Mutating a minibinder against an HNH endonuclease

The target was an HNH endonuclease from Enterobacterales.

Target sequence: MKYFNQPLENDIDKITEIANANYSGSKLIENNLNIFIERYKEYYSCKGAALSINGMFGLNDARESIKKLYKSKGKQLSFIKELRDKNTGKCCSMCGANLSTQIDHFLPQEFFPEYSILSANLIPICKCNQKKGKFTIGDNIDEILLHPRYEKKLSKRIITAKIRNHDGAIEIYLEFNPPKKISNAKGLAFHYEKIVDSDLLITTIRERFYEMKRAPSSVVYTLADRINSPQELRNILFSHLRSFDKRHQSQNNWESIFIHALLEKRTFNWIWRKISAPDRKYDESF

Starting binder sequence: DLERELREAADEVERLARAGRDTEEASDRLIELYFAAQRIAAKNPELFAELRDAFRRAREVFQEYF

This is the structural model for those sequences.
Amino acid sequence: MKYFNQPLENDIDKITEIANANYSGSKLIENNLNIFIERYKEYYSCKGAALSINGMFGLNDARESIKKLYKSKGKQLSFIKELRDKNTGKCCSMCGANLSTQIDHFLPQEFFPEYSILSANLIPICKCNQKKGKFTIGDNIDEILLHPRYEKKLSKRIITAKIRNHDGAIEIYLEFNPPKKISNAKGLAFHYEKIVDSDLLITTIRERFYEMKRAPSSVVYTLADRINSPQELRNILFSHLRSFDKRHQSQNNWESIFIHALLEKRTFNWIWRKISAPDRKYDESF
Amino acid sequence: DLERELREAADEVERLARAGRDTEEASDRLIELYFAAQRIAAKNPELFAELRDAFRRAREVFQEYF
């Protein structure tokens, strides 16, 4: 999960420029430009909340032309490619996974074609978009997905994991730990339960832990060599944790969740016993 | 009766889709009604609960045929 804090475009200027350009949909946009501007202002005012956004009338004929603009390589739409490029190698805003991310819509263009090129509606998202689907609201009024462009809490450390060894089998226990007085606790829980693929996150952490056991330097470079104290090991792991937190601008990215799990008391003490063994060879497996 | 209108709109989309007929107009009506009903119900928790099954039905039709 991630608060997506990259700058917005001047979307009103962009749609106005497109209305005056030669796209296949430019004339239809020009004829409806006041509606687009009103709908854009409404989106910003309610922070993309589907419950507060009116349906768009009179744009059915423009729907396919507007949807095509999202895929266009024209000058006024180059910001979409730039947004993809800036987010290459960064985590999914909705779930925090470091899988192949694309730029896609928070509110779907099938129901909200007027928002197809609105920068506030564009987020980096992975295959968890299949779990998100077309709806941001669940079966209850308080079951509302959090918008990555507006919800700073998505970047706070809420998802943690514990690593346990049960007779040679590595088990991963996920924990959902929001602050006690967090606003919209029900919406946050709904977002976590619907969007975050717990089985995939567990598998990711387990496989990364097995990789570290086989080849410690392949996961944390400094684990190849001698570490002189538990405090030095803690400082090394914490430095990696802060680096991933900063790279992804989130403490709920899956790389940070893994490193944070290594700092948990039992796991940390196990790593220390392995790395501090008197006869340990360079990059020896754990 | 908003619950009945929403169910009927969803059933019409499914009927046309199963018959291999054009669903564009019925789909647009269902979309409009769904979000309008959802906005009205957002101000009234009892109405939201009353419409819950009709919303689920509409979402199933959207998932199957959109």

All structures and outcomes described here are predictions from a structural model, plausible but not verified by measurement.

1. The predicted outcome of F62M was a gain in binding to the target. In the binder's third helix, F62 had rested against the target's F111 and F135, two aromatic loop residues, and M62 kept both partners. The contacts alone therefore did not explain the gain, although a flexible, nonpolar methionine may settle against the two rings more easily than another rigid ring can. This variant became the running best.

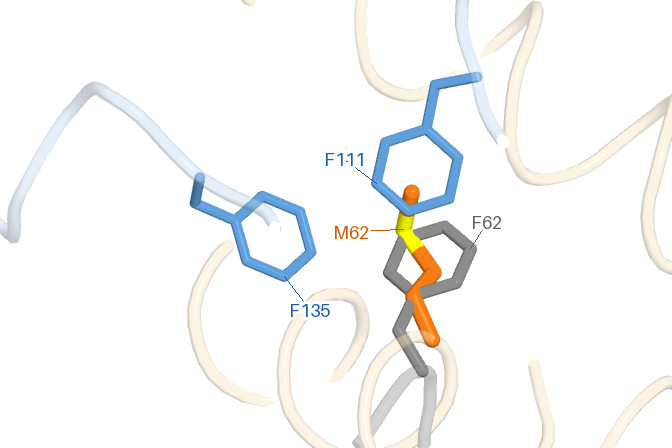
The F62M mutation beside target F111 and F135, with the old side chain in gray, the new one in orange and the target's residues in blue. Throughout, dashed lines are the polar contacts of just the one model drawn; a bond that most other predictions lack is treated as absent in the text.

2. If A42E were tested, it should come out far behind the running best. A42, in the binder's second helix, lay against the target's L51. Glutamate still touched that leucine, but it put a larger, charged group where a methyl group had been. A carboxylate is costly to strip of water and gets nothing back from a leucine, which probably accounted for the loss. A hydrogen bond from the backbone of binder F66 to target K134 also disappeared. Alanine was retained.

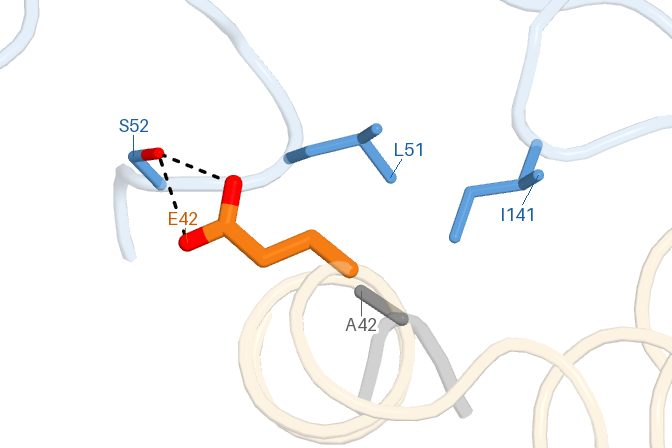
The A42E mutation with target L51, S52 and I141.

3. The binder bearing F48R was predicted to stick to the target far worse than the running best. F48, in the third helix, had leaned on target N140 and I141. Arginine stayed against I141 and formed hydrogen bonds to the backbone of D139 and N140. However, binder R52 lost its own hydrogen bonds to those same residues, and binder A42 parted from target L51. The new arginine seemed to displace a neighbor's interactions while giving up a broad nonpolar face, so its hydrogen bonds were a poor trade. The mutation was dropped.

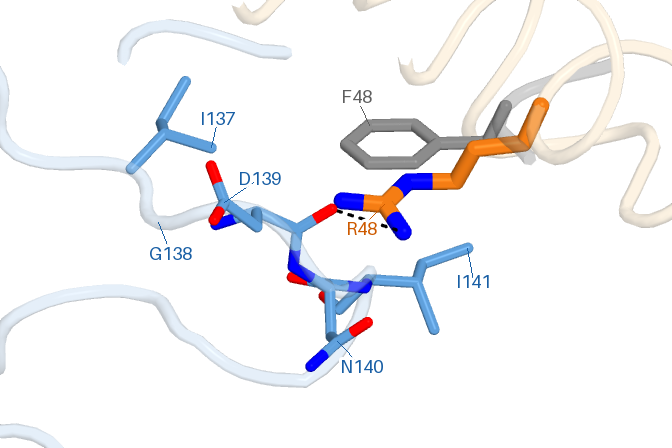
The F48R mutation with the target stretch from I137 to I141.

4. For F48W, the computed outcome was a gain in binding. Tryptophan kept phenylalanine's contacts with target N140 and I141, extended to L51 and I137, and made a hydrogen bond to the backbone of D139. An indole offers both a wide hydrophobic surface and an NH donor, which plausibly suited this mixture of aliphatic side chains and available backbone. Nearby, binder R39 picked up a contact with target I53, while binder Q38 eased away from L51. F48W joined F62M in the running best.

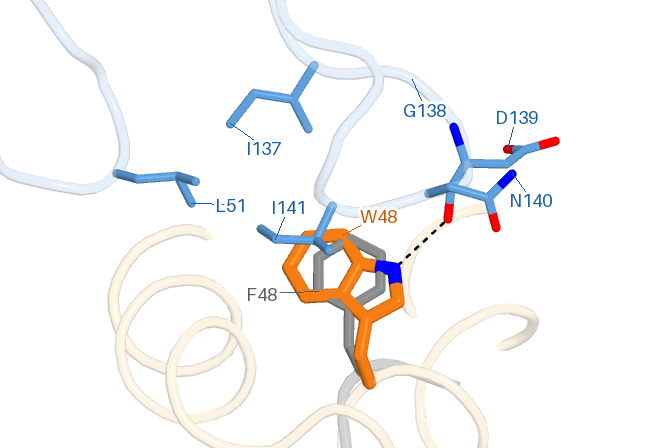
The F48W mutation with target L51 and the stretch from I137 to I141.

5. Put to the test, E8D should come out level with the running best. Position 8 lay in the binder's first helix, and neither glutamate nor aspartate made a lasting contact with the target. Shortening a side chain away from the interface, while keeping its charge, apparently gave the target little to respond to. E8 stayed in place.

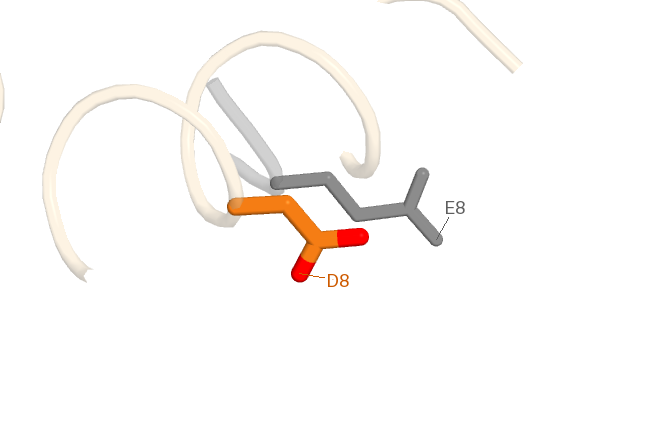
The E8D mutation, with no target residue near enough to be drawn.

6. The binder carrying F35M was expected to hold the target less well than the running best. F35, in the second helix, sat against target F111 and F112, and methionine reached both. The surroundings shifted, though. Binder Y34 gained a contact with F111, and binder R39 lost the one with I53. Binder F66 left F111 to lie against K134, losing its backbone hydrogen bond to that lysine. The flat phenyl ring probably filled this site in a way that a thinner chain could not, so the swap that had helped at position 62 did not transfer. F35 was kept.

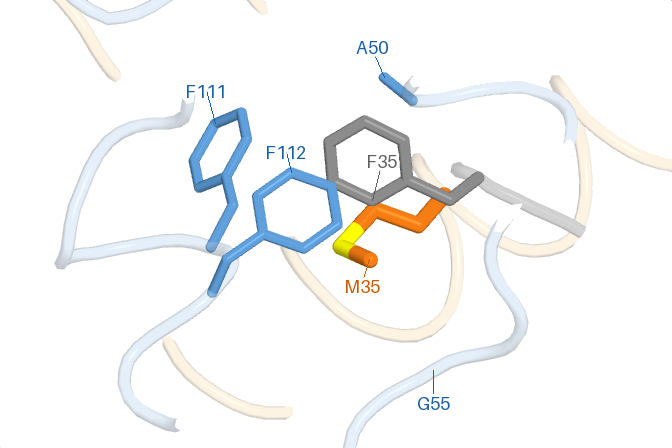
The F35M mutation with target A50, G55, F111 and F112.

7. The modelled outcome of Q38L was a loss of binding. Q38, in the second helix, only grazed target L51 and I137. Leucine made firmer contact with L51, and binder W48 gained a contact with target D139, but the hydrogen bond between the backbone of binder F66 and target K134 was lost. These changes did not clearly explain the result, and they showed that an added hydrophobic contact need not improve a design. Glutamine remained.

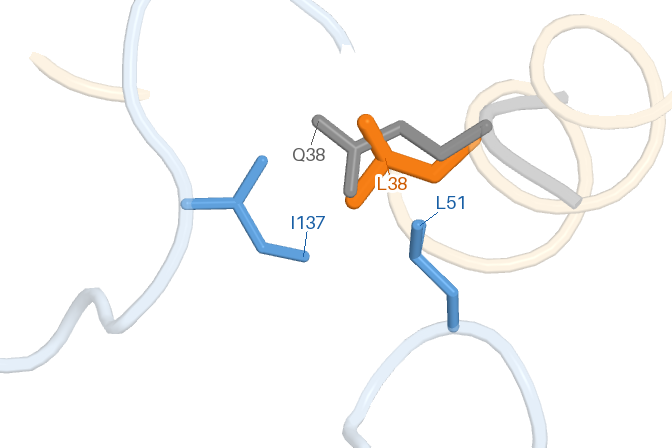
The Q38L mutation with target L51 and I137.

8. In an experiment, F35Y should fall far behind the running best. Tyrosine preserved the contacts with target F111 and F112 and also reached target M56. Elsewhere, binder R59 gained a hydrogen bond to the backbone of target G138, while binder D28 lost its hydrogen bond to target N60. The only chemical addition was a hydroxyl, and it found no hydrogen-bonding partner on the target. Together with the methionine result, this suggested a snug nonpolar site, sensitive to both shape and polarity. The mutation was not carried forward.

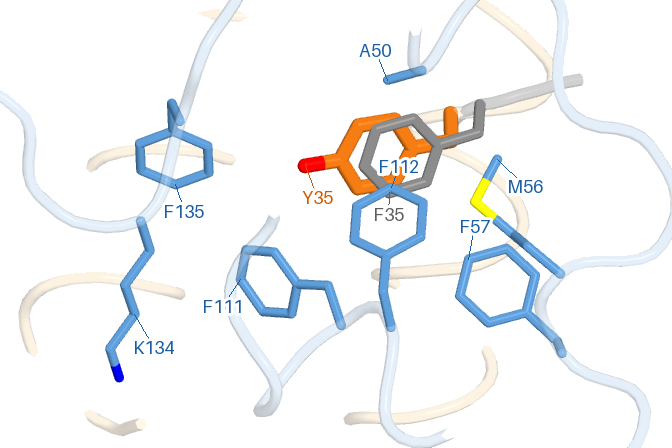
The F35Y mutation with nearby target residues, including M56, F57, F111, F112 and F135.

9. With R56E, the binder was predicted to stick to the target worse than the running best. Binder R56, in the third helix, had formed a salt bridge with target D139, whereas glutamate made no persistent contact with the target. Reversing the charge removed an attraction and probably added some repulsion from the aspartate. The arginine was retained.

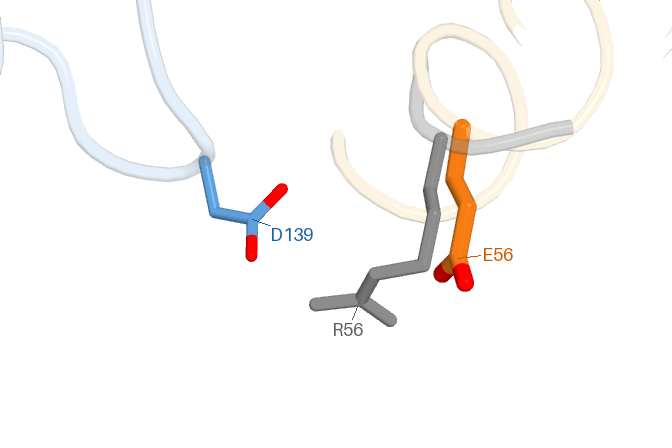
The R56E mutation with target D139.

10. The predicted outcome of D1S was no real change in binding. Neither aspartate nor serine engaged the target from this position, in the loop at the binder's N-terminus. Binder R39 lost its contact with target I53 at no evident cost, which suggested that this contact mattered little. The running best kept D1.

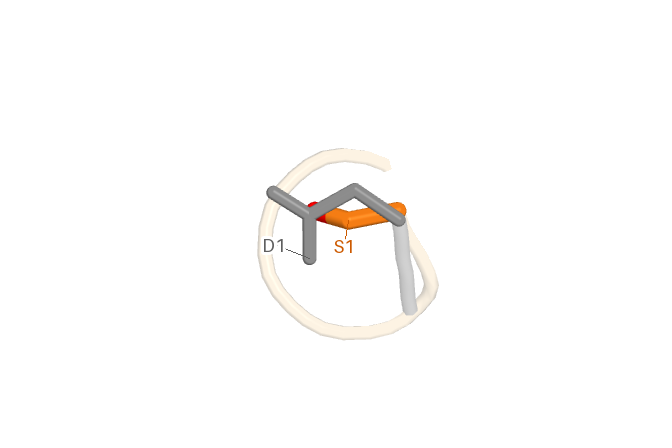
The D1S mutation, with no target residue within drawing range.

11. If E32S were tested, it should finish about even with the running best. E32, in the second helix, had lain against target F57, and the shorter serine no longer held any contact with the target. A glutamate beside a phenyl ring probably contributes little beyond the touch of its methylene groups. Being at the interface, then, did not by itself make a residue important. With nothing gained, E32 stayed.

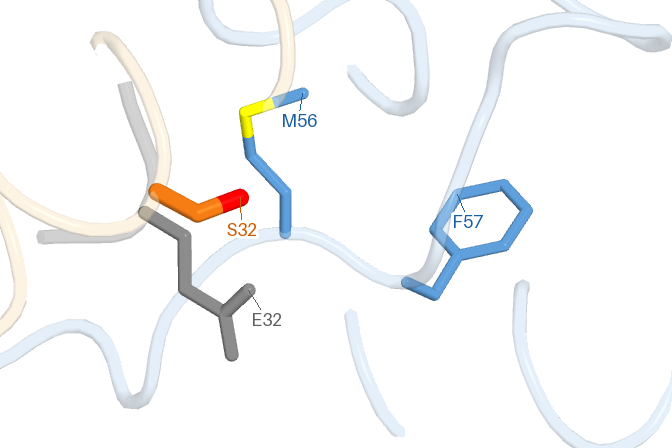
The E32S mutation with target M56 and F57.

12. The binder bearing W48V was computed to grip the target far more weakly than the running best. Tryptophan had spanned target L51, I137, N140 and I141 and hydrogen-bonded to the backbone of D139, but valine merely brushed D139, N140 and I141. Binder A42 lost target L51, R39 lost I53, and R52 lost its hydrogen bond to the D139 backbone, although E32 gained a contact with target M56. Valine was presumably too small to fill the site. Across the residues tried here, neither length alone nor hydrophobicity alone seemed sufficient, and a large aromatic ring fared best. W48 was kept.

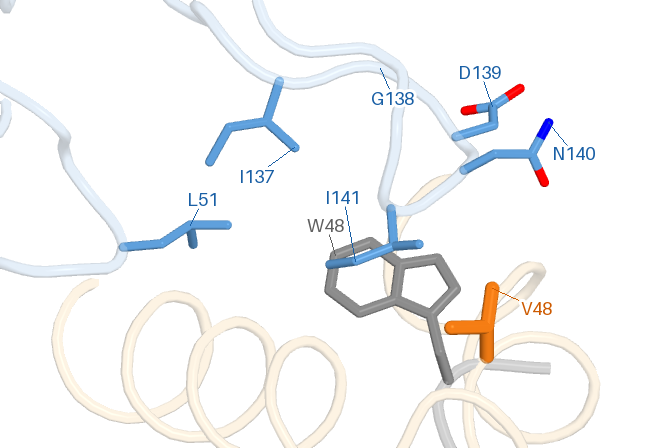
The W48V mutation with target L51 and the stretch from I137 to I141.

13. The expected outcome of F35D was a large loss of binding. Phenylalanine had nestled against target F111 and F112, but with aspartate the binder could not be placed reliably on the target, so no new contacts could be described. A short, charged side chain would both leave space unfilled and bring a carboxylate into nonpolar surroundings. That reading agreed with the methionine and tyrosine variants, and F35 again remained.

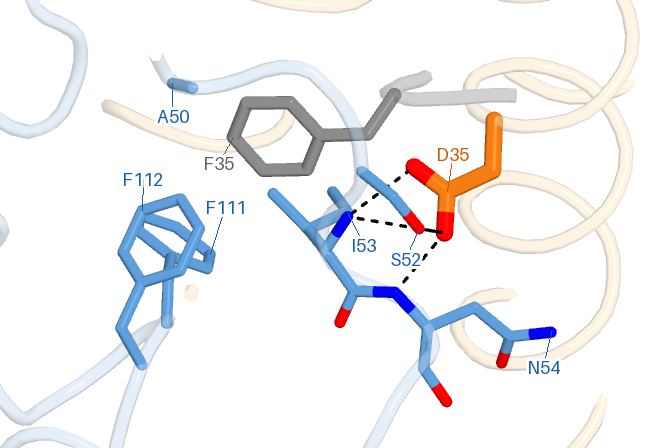
The F35D mutation with nearby target residues, including A50, N54, F111 and F112.

14. Were F66V tested, it should come out ahead of the running best. At the binder's C-terminus, F66 had touched target F111 and hydrogen-bonded to K134 through its backbone. Valine kept the F111 contact and lost that hydrogen bond, but binder Q63 now lay against K134 and bonded to its backbone. Binder I31 also gained a contact with target F57, while binder D28 lost its hydrogen bond to target N60. The smaller nonpolar residue may have let the end of the third helix settle closer to the target. This variant became the running best.

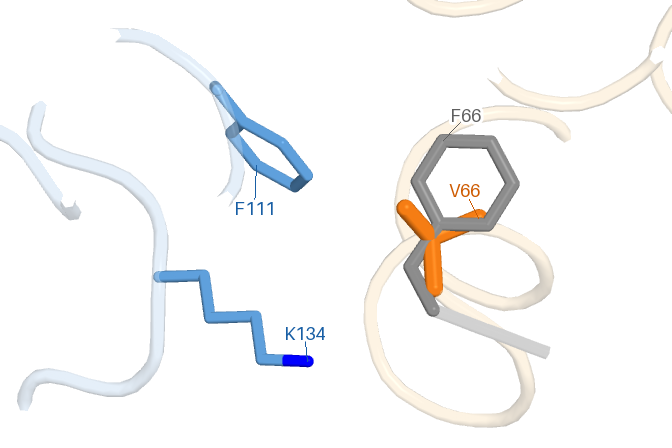
The F66V mutation with target F111 and K134.

The best design overall combined F48W, F62M and F66V. It was predicted to bind far better than the starting binder, and its interface was modelled with confidence.

Final binder sequence: DLERELREAADEVERLARAGRDTEEASDRLIELYFAAQRIAAKNPELWAELRDAFRRAREVMQEYV

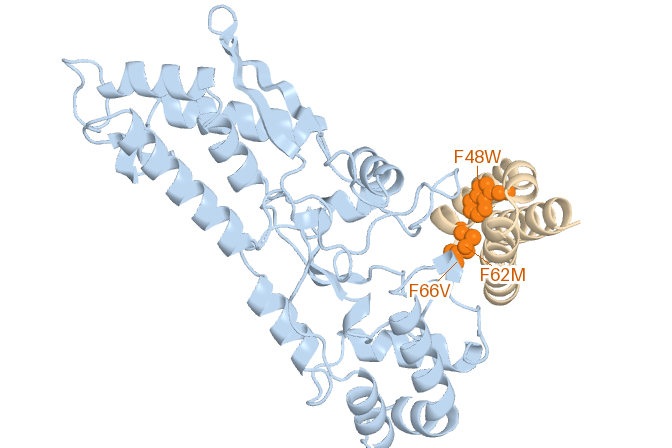
The whole final complex, with the target in pale blue, the binder in pale orange and the side chains that differ from the start as orange spheres.

The predictions favored a binder that covered two nonpolar areas of the target with its second and third helices. At the aromatic area formed by target F111, F112 and F135, they favored phenylalanine at binder position 35, flexible methionine at 62 and compact valine at 66. At the area around target L51, I137 and I141, they favored tryptophan at 48, whose ring could also bond to the D139 backbone, and small alanine over glutamate at 42. Beside target D139, they favored a positive charge at binder position 56. Binder R52 and R59 also engaged that aspartate, and D28, I31, Y34, R39 and Q63 made further contacts with the target, but none of these was mutated, so their individual worth remained unknown.

The changes to avoid, according to the same predictions, were methionine, tyrosine or aspartate at binder position 35, arginine or valine at 48, glutamate at 42 or 56, and leucine in place of Q38. Positions 1, 8 and 32 tolerated the substitutions tried. Overall, the modelled target favored nonpolar side chains sized to each site, with positive charge alongside them facing D139.